# Mutating a minibinder against a winged helix-turn-helix regulator

Nonpolar side chains gain from being hidden from water, while charged and polar ones pay for burial unless they find a partner. The site considered here, on a winged helix-turn-helix transcriptional regulator from Pseudomonadota, mixes both kinds across helices, loops and strands. An 81-residue minibinder has to accommodate them all while keeping its own fold.

Target sequence: MSDSKICEYLDDIRTINVFDQQCAGHMLINHIADKWTLLVIFSLCQGVKRHSQIMAQIQGISPKMLTQTLRKLEAAGLVSREAFAEVPPRVEYRLTEIGESLASPLASLCSWAEDNYSTIKAMWDSHVPAENVA

Starting binder: SKRMTAKEIVERIEKISGKKDPELTEKIARKAAKRMDDEKLEEVFDFLEEQVEEGWITSHGANLMTLLMAAQGVPLVPLNN

Computed backbone of the complex, before any changes:
Amino acid sequence: MSDSKICEYLDDIRTINVFDQQCAGHMLINHIADKWTLLVIFSLCQGVKRHSQIMAQIQGISPKMLTQTLRKLEAAGLVSREAFAEVPPRVEYRLTEIGESLASPLASLCSWAEDNYSTIKAMWDSHVPAENVA
Amino acid sequence: SKRMTAKEIVERIEKISGKKDPELTEKIARKAAKRMDDEKLEEVFDFLEEQVEEGWITSHGANLMTLLMAAQGVPLVPLNN
Repeated sequence: MSDSKICEYLDDIRTINVFDQQCAGHMLINHIADKWTLLVIFSLCQGVKRHSQIMAQIQGISPKMLTQTLRKLEAAGLVSREAFAEVPPRVEYRLTEIGESLASPLASLCSWAEDNYSTIKAMWDSHVPAENVA
Repeated sequence: SKRMTAKEIVERIEKISGKKDPELTEKIARKAAKRMDDEKLEEVFDFLEEQVEEGWITSHGANLMTLLMAAQGVPLVPLNN
């Protein structure tokens, strides 16, 4: 690799700084680095769903929290909401094209987590306070 | 009876959503092959084909995520359920 190509490569790395709050990568991470946000994205990877179907799939989420999460994702352009003029009204949620583009990186992360689950669980079991162990 | 191989699973999912993310696709296909019999795999592929036909998912990554979740025992949730 020539010195010119090495310098260009290093310059590209330095323009992507996730610790810079105005960096696109930091802003995106801030929008999706949340438990409920990721679970809603996972749910919608299966395709179009209604609010109740998403909520039923995500243990522990309240209706208010799901609504807030969906609004956040819609505002970020990752989820789209479509309301149908029916009686009663039907509302459906889906990933946008950009939202779907996150599915591969997230599938890779989930696969990594599964591959390392035994190691991670062993560490957690050795560090969990006794009063919290079920 | 015959059990689908990881190679056959890769070929099937690539027919549905195109040839992308080859290392991830093979990795997830290997997990699916180890954990699901042919009946369950055909159920997943039927589900994916329907979602694509209806225009509800269009990306290979979303199909991979669905296949991985199915291999983990997560139920398929069609819109009309």

All structures and binding effects described here are computed, and none has been measured. Each mutant carries one mutation in the binder and is compared with the parent sequence, meaning the best-ranked design up to that point.

## 1. A62L

Binder A62, in helix 4, rests against target C45. With leucine in its place, the mutant is predicted to bind far worse. L62 keeps C45 and reaches target E100 and A103, but binder G55 loses its hydrogen bond to target R94, and binder T58 loses its bonds to E100. The extra bulk probably pushes the neighboring loop out of position.

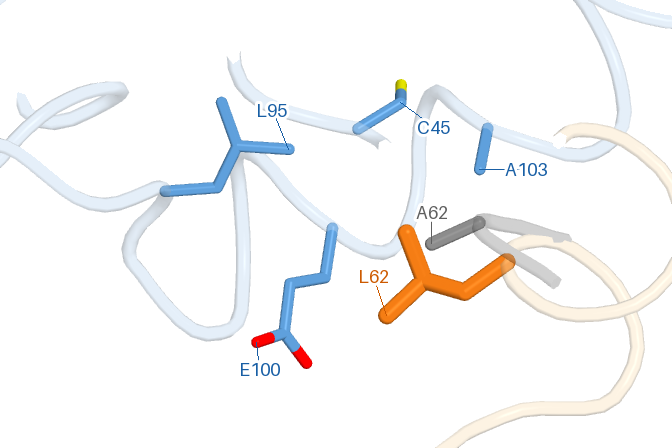
A62L near target C45, L95, E100 and A103, with the old side chain in gray, the new one in orange and target residues in blue. Dashes in these pictures mark polar contacts in a single prediction; the description keeps to bonds found in a majority of the models.

## 2. W56Y

Binder W56 lies in the loop before helix 4 and packs against target V48. Tyrosine here ranks better, and W56Y becomes the parent sequence. Y56 touches the same valine, so the contacts do not explain the gain. A smaller aromatic ring may simply sit more comfortably.

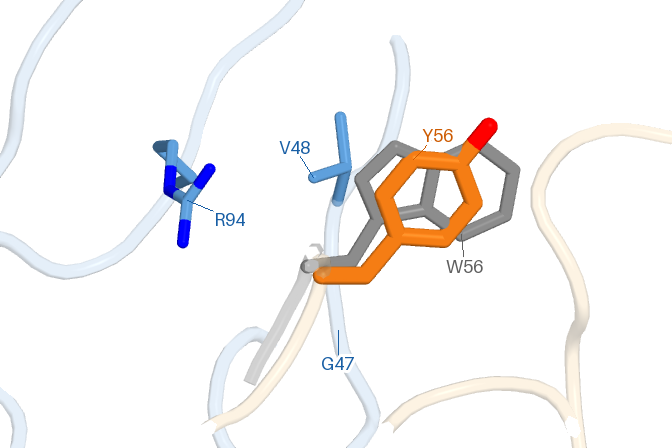
W56Y beside target G47, V48 and R94.

## 3. L76Y

In the binder's C-terminal loop, L76 only grazes target Q46. The tyrosine mutant is strongly disfavored by the calculation, which finds no reliable arrangement for the complex. So faint a contact cannot account for this, though the leucine may help shape the binder's own tail.

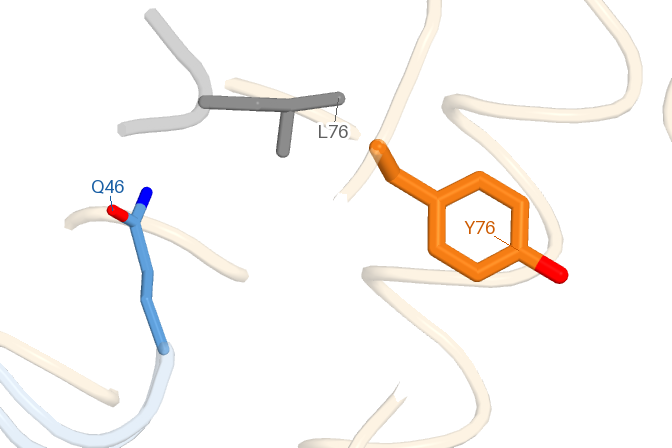
L76Y laid onto the parent's pose, with target Q46.

## 4. L68G

Binder L68, in helix 4, covers target C110 and S111. Removing its side chain leaves the ranking about the same, and the parent sequence is retained. G68 merely brushes target E114, while binder K27 and K31 gain hydrogen bonds to S111. These polar contacts may offset the lost packing.

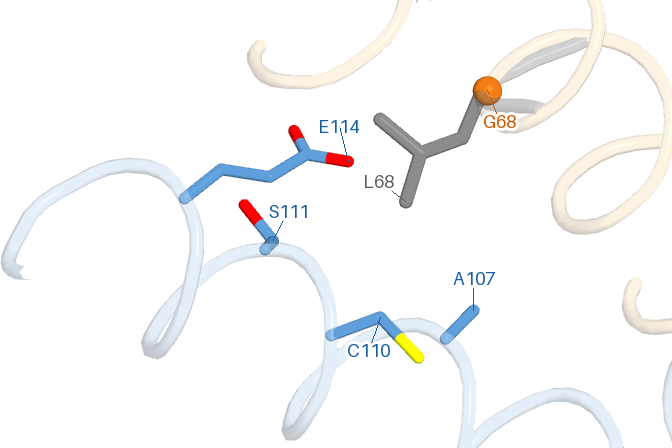
L68G with target A107, C110, S111 and E114.

## 5. A62F

Phenylalanine now replaces the binder alanine that faces target C45. This mutant ranks far worse and has no dependable binding pose. A rigid ring probably cannot fit in a space that suits a methyl group.

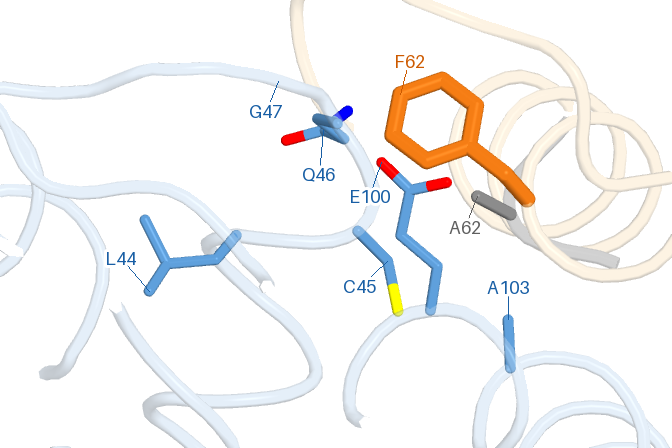
A62F among target L44, C45, Q46, G47, E100 and A103.

## 6. M69I

Binder M69 extends from helix 4 to target F42. With isoleucine, the design underperforms badly in silico, and its position on the target becomes uncertain. Both residues are hydrophobic, which suggests that shape matters: isoleucine is shorter and branches near the backbone, whereas methionine can bend along an aromatic ring.

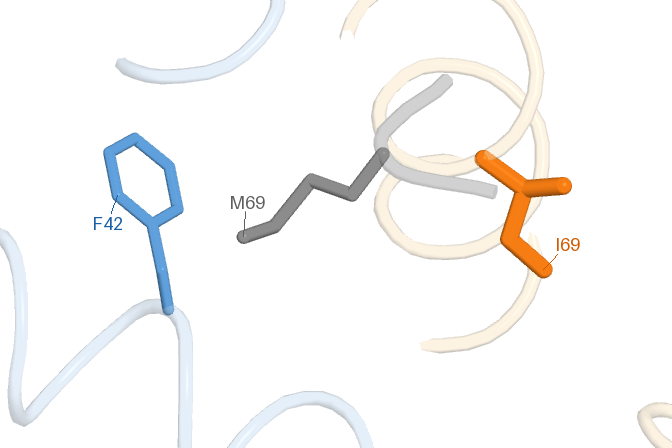
M69I and target F42.

## 7. L79W

Near the binder's C terminus, L79 packs against target V48, K49 and E92, and its backbone hydrogen-bonds to target R50 and Q53. Tryptophan is predicted to bind worse. W79 preserves the backbone bonds and the packing on V48 and E92 but loses K49. The broad, flat ring seems to match this surface less well than leucine.

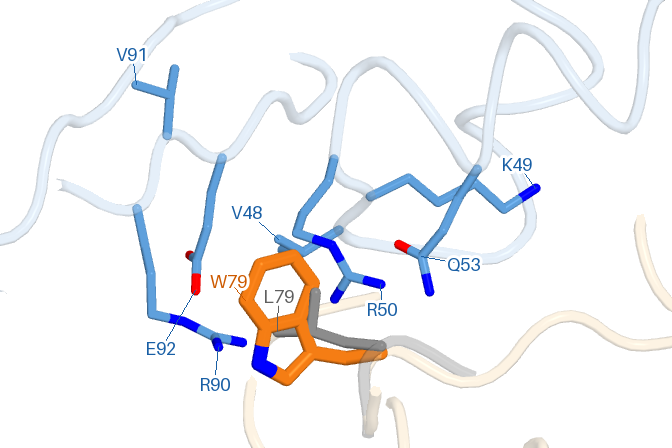
L79W with target V48, K49, R50, Q53, R90, V91 and E92.

## 8. Q72L

Binder Q72, in helix 4, lies against target E114. The calculation heavily disfavors leucine and yields no trustworthy pose. Glutamine can donate a hydrogen bond to a carboxylate, whereas leucine would screen the charge from water and offer it no partner, a plausible cause of the drop.

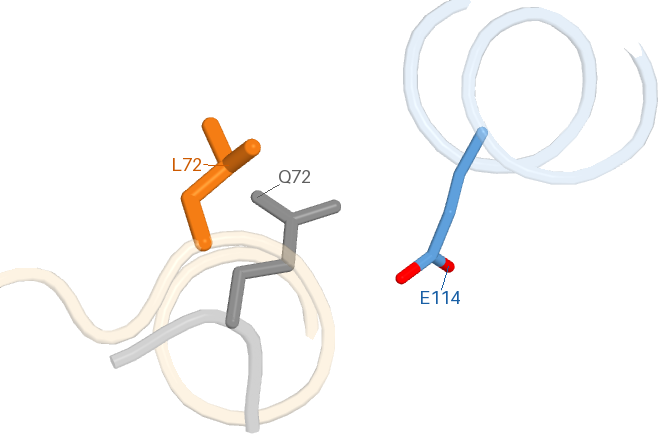
Q72L superimposed on the parent's pose, with target E114.

## 9. T58P

Binder T58, in the loop leading into helix 4, hydrogen-bonds to target E100 through both backbone and side chain. The proline mutant ranks far worse. P58 hardly reaches E100, and binder L79 loses its packing on target K49 and its bond to R50. Binder Y56 and S59 form new bonds to E100, and M69 gains target Q46, without making up the difference. Proline has neither a backbone NH nor a hydroxyl, so it probably cannot satisfy the acid as threonine does.

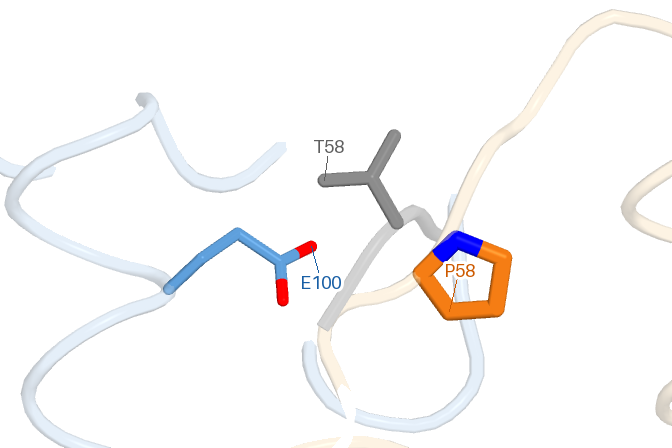
T58P next to target E100.

## 10. I57E

In the parent sequence, binder loop residue I57 packs against target Q46. Glutamate here is predicted to bind far worse. E57 makes no persistent target contact, and the bonds from binder G55 to target R94 and from binder T58 to target E100 disappear. New contacts form elsewhere, including binder Q51 with target Q46 and binder N81 with target R50. The loop probably needs a hydrophobic anchor, and a negative charge near E100 may add repulsion.

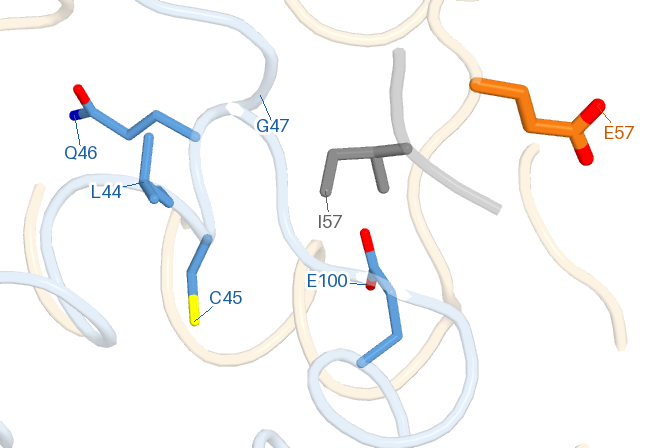
I57E with target L44, C45, Q46, G47 and E100.

## 11. R35Q

Binder R35, in helix 2, forms a salt bridge with target E114. Changing it to glutamine gives a mutant that underperforms by a wide margin in silico, with no well-defined docking. Glutamine is polar but shorter and neutral, so the likely loss is a positive charge within reach of E114.

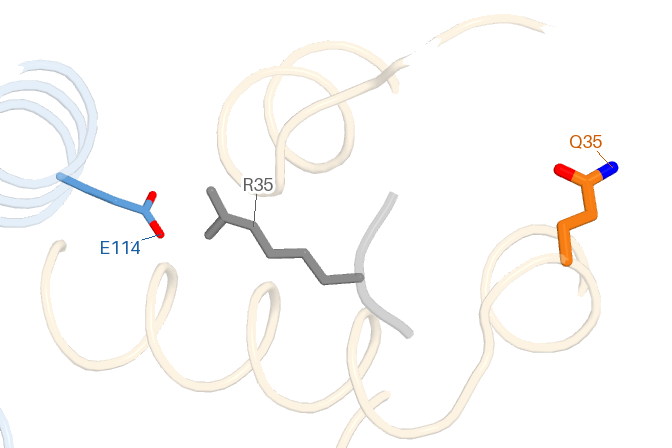
R35Q placed on the parent's pose, with target E114.

## 12. L76N

Binder L76, with its glancing contact on target Q46, is changed to asparagine. The mutant ranks far worse and cannot be placed on the target with confidence. A large aromatic and a small polar residue have now fared alike here. The interface contacts offer no explanation, and a structural role for leucine remains a guess.

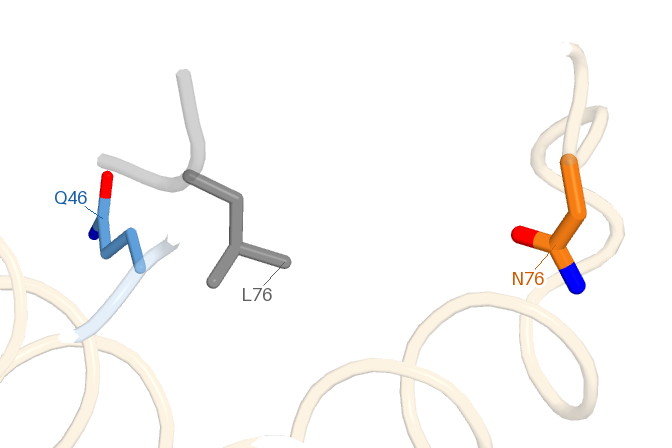
L76N overlaid on the parent's pose, with target Q46.

## 13. M65K

From helix 4, binder M65 nestles among target F42, C45, L106 and A107. Lysine is strongly disfavored by the calculation, and no convincing complex emerges. Although similarly long and flexible, it would carry a charge into a nonpolar patch, where the cost of shedding water probably goes unpaid.

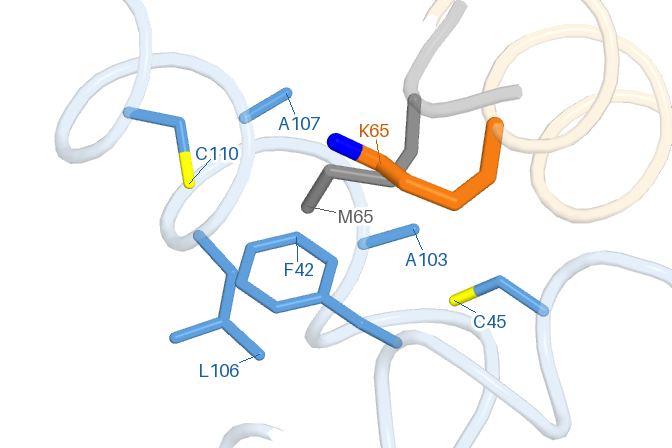
M65K among target F42, C45, A103, L106, A107 and C110.

## 14. L68F

Phenylalanine replaces binder L68, which packs on target C110 and S111. This mutant outperforms the parent sequence in silico and takes its place, carrying W56Y + L68F forward. F68 keeps both contacts and extends to target E114. Binder K27 gains a hydrogen bond to S111, while binder L79 loses its backbone bond to target Q53. Since glycine was tolerated, this looks like an adaptable position where a ring can cover additional surface.

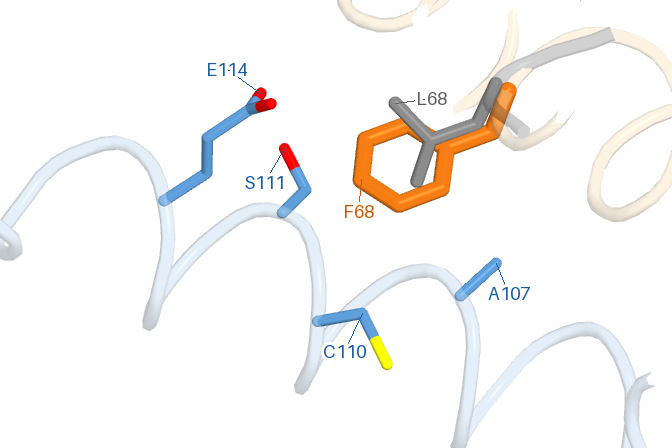
L68F with target A107, C110, S111 and E114.

## 15. G55Y

The backbone of binder loop residue G55 hydrogen-bonds to target R94. With tyrosine there, predicted binding is far worse. Y55 has no stable target contact, and its neighbors suffer too: Y56 leaves target V48, I57 leaves target Q46, and T58 loses its backbone bond to target E100. Glycine can adopt backbone angles that strain other residues, and this turn may depend on them.

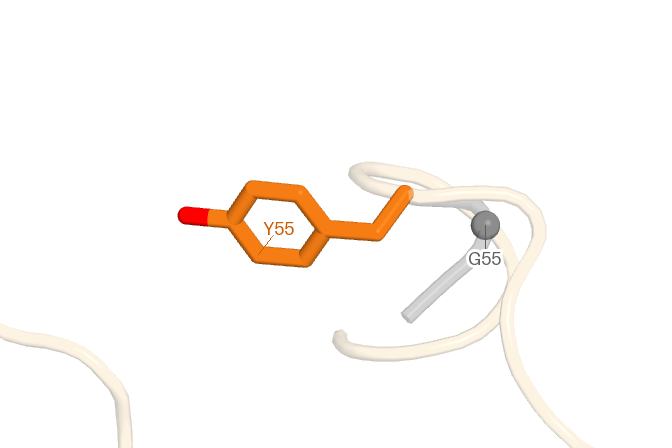
G55Y, with no target residue close enough to be drawn.

## 16. T58M

Methionine is substituted for binder T58, the hydrogen-bonding partner of target E100. The result ranks far worse. M58 packs on target G47 and no longer bonds to E100. Binder G55 also loses target R94, and binder L79 loses target K49 and E92. Methionine retains a backbone NH, so together with the proline result this suggests that threonine's small, hydroxyl-bearing side chain matters.

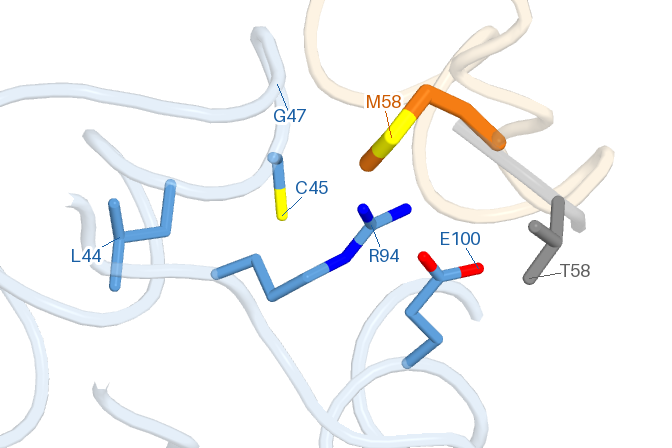
T58M with target L44, C45, G47, R94 and E100.

## 17. A62M

Binder A62, against target C45, now becomes methionine. The mutant is predicted to bind worse. M62 touches target C45, L95 and E100, and binder M65 and L79 gain contacts with target L106 and Q53, respectively. However, binder T58 loses its backbone bond to E100 and S59 loses its bonds to the same acid. Flexibility may soften the penalty relative to leucine and phenylalanine, but all three appear too large.

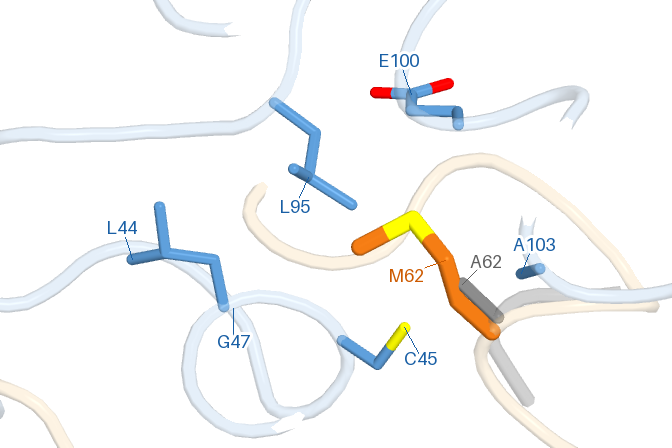
A62M among target L44, C45, G47, L95, E100 and A103.

## 18. R35Y

Tyrosine takes the place of binder R35, the salt-bridge partner of target E114. The calculation disfavors this mutant. Y35 makes only marginal contact with E114, although binder K31 now packs against that residue. As with glutamine, the missing positive charge is the likely cause.

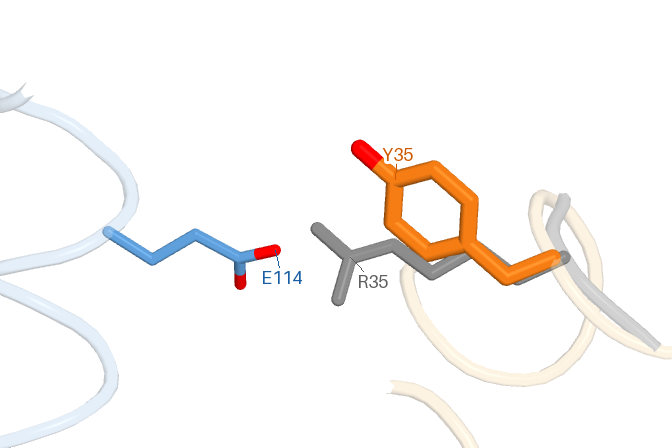
R35Y and target E114.

## 19. I57S

Binder I57, which packs on target Q46, is shortened to serine. This design underperforms severely in silico. S57 just skims target E100, and the bonds from binder G55 to target R94 and from binder T58 to E100 are lost, while binder M65 gains target C110. Neutral serine disrupts the same bonds as glutamate, which points to the loss of isoleucine's hydrophobic bulk as the shared cause.

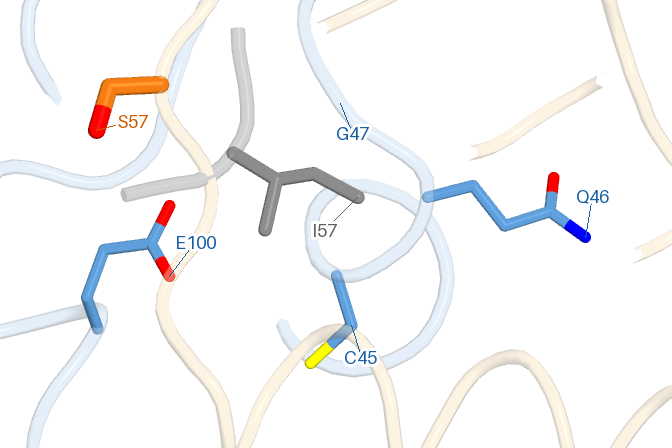
I57S with target C45, Q46, G47 and E100.

## The resulting design

The best design overall is W56Y + L68F. It ranks far better than the starting binder, and its interface is predicted with confidence.

Final binder: SKRMTAKEIVERIEKISGKKDPELTEKIARKAAKRMDDEKLEEVFDFLEEQVEEGYITSHGANLMTLFMAAQGVPLVPLNN

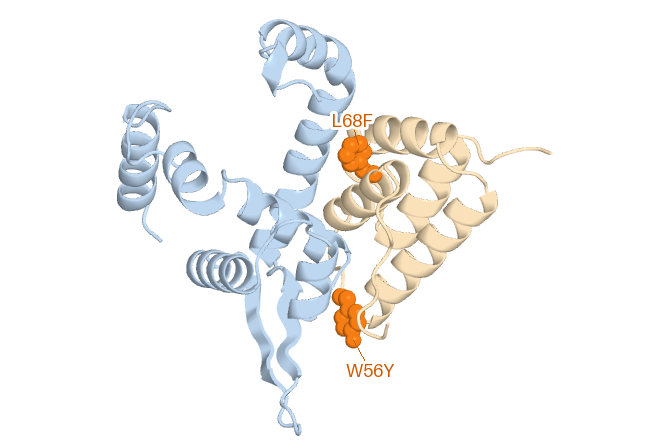
The whole final complex, with the target in pale blue, the binder in pale orange and the side chains that differ from the start as orange spheres.

## What this target wants from a binder

At the nonpolar patch around target F42, C45 and A107, the predictions favor flexible hydrophobic side chains, supplied by binder M65 and M69, with a small alanine at binder position 62. They disfavor a charge at 65, isoleucine at 69 and added bulk at 62. Binder position 68 has more room, and phenylalanine ranks best among the residues tried over target C110, S111 and E114.

Target R94 and E100 are met by binder loop 55–59. Here the predictions favor glycine at 55, tyrosine over tryptophan at 56, hydrophobic isoleucine at 57 and threonine at 58, with S59 also bonding to E100. New contacts that come at the expense of this loop's hydrogen bonds do not pay off in these mutants.

Around target E114 and D115, the modelled interface uses positive and polar partners: binder R35 and Q72, together with K27 and K31, which were not mutated. Neutralizing 35 or making 72 nonpolar is disfavored. In the binder's tail, the predictions favor leucine over tryptophan at 79 and keeping leucine at 76, even though that residue scarcely meets the target.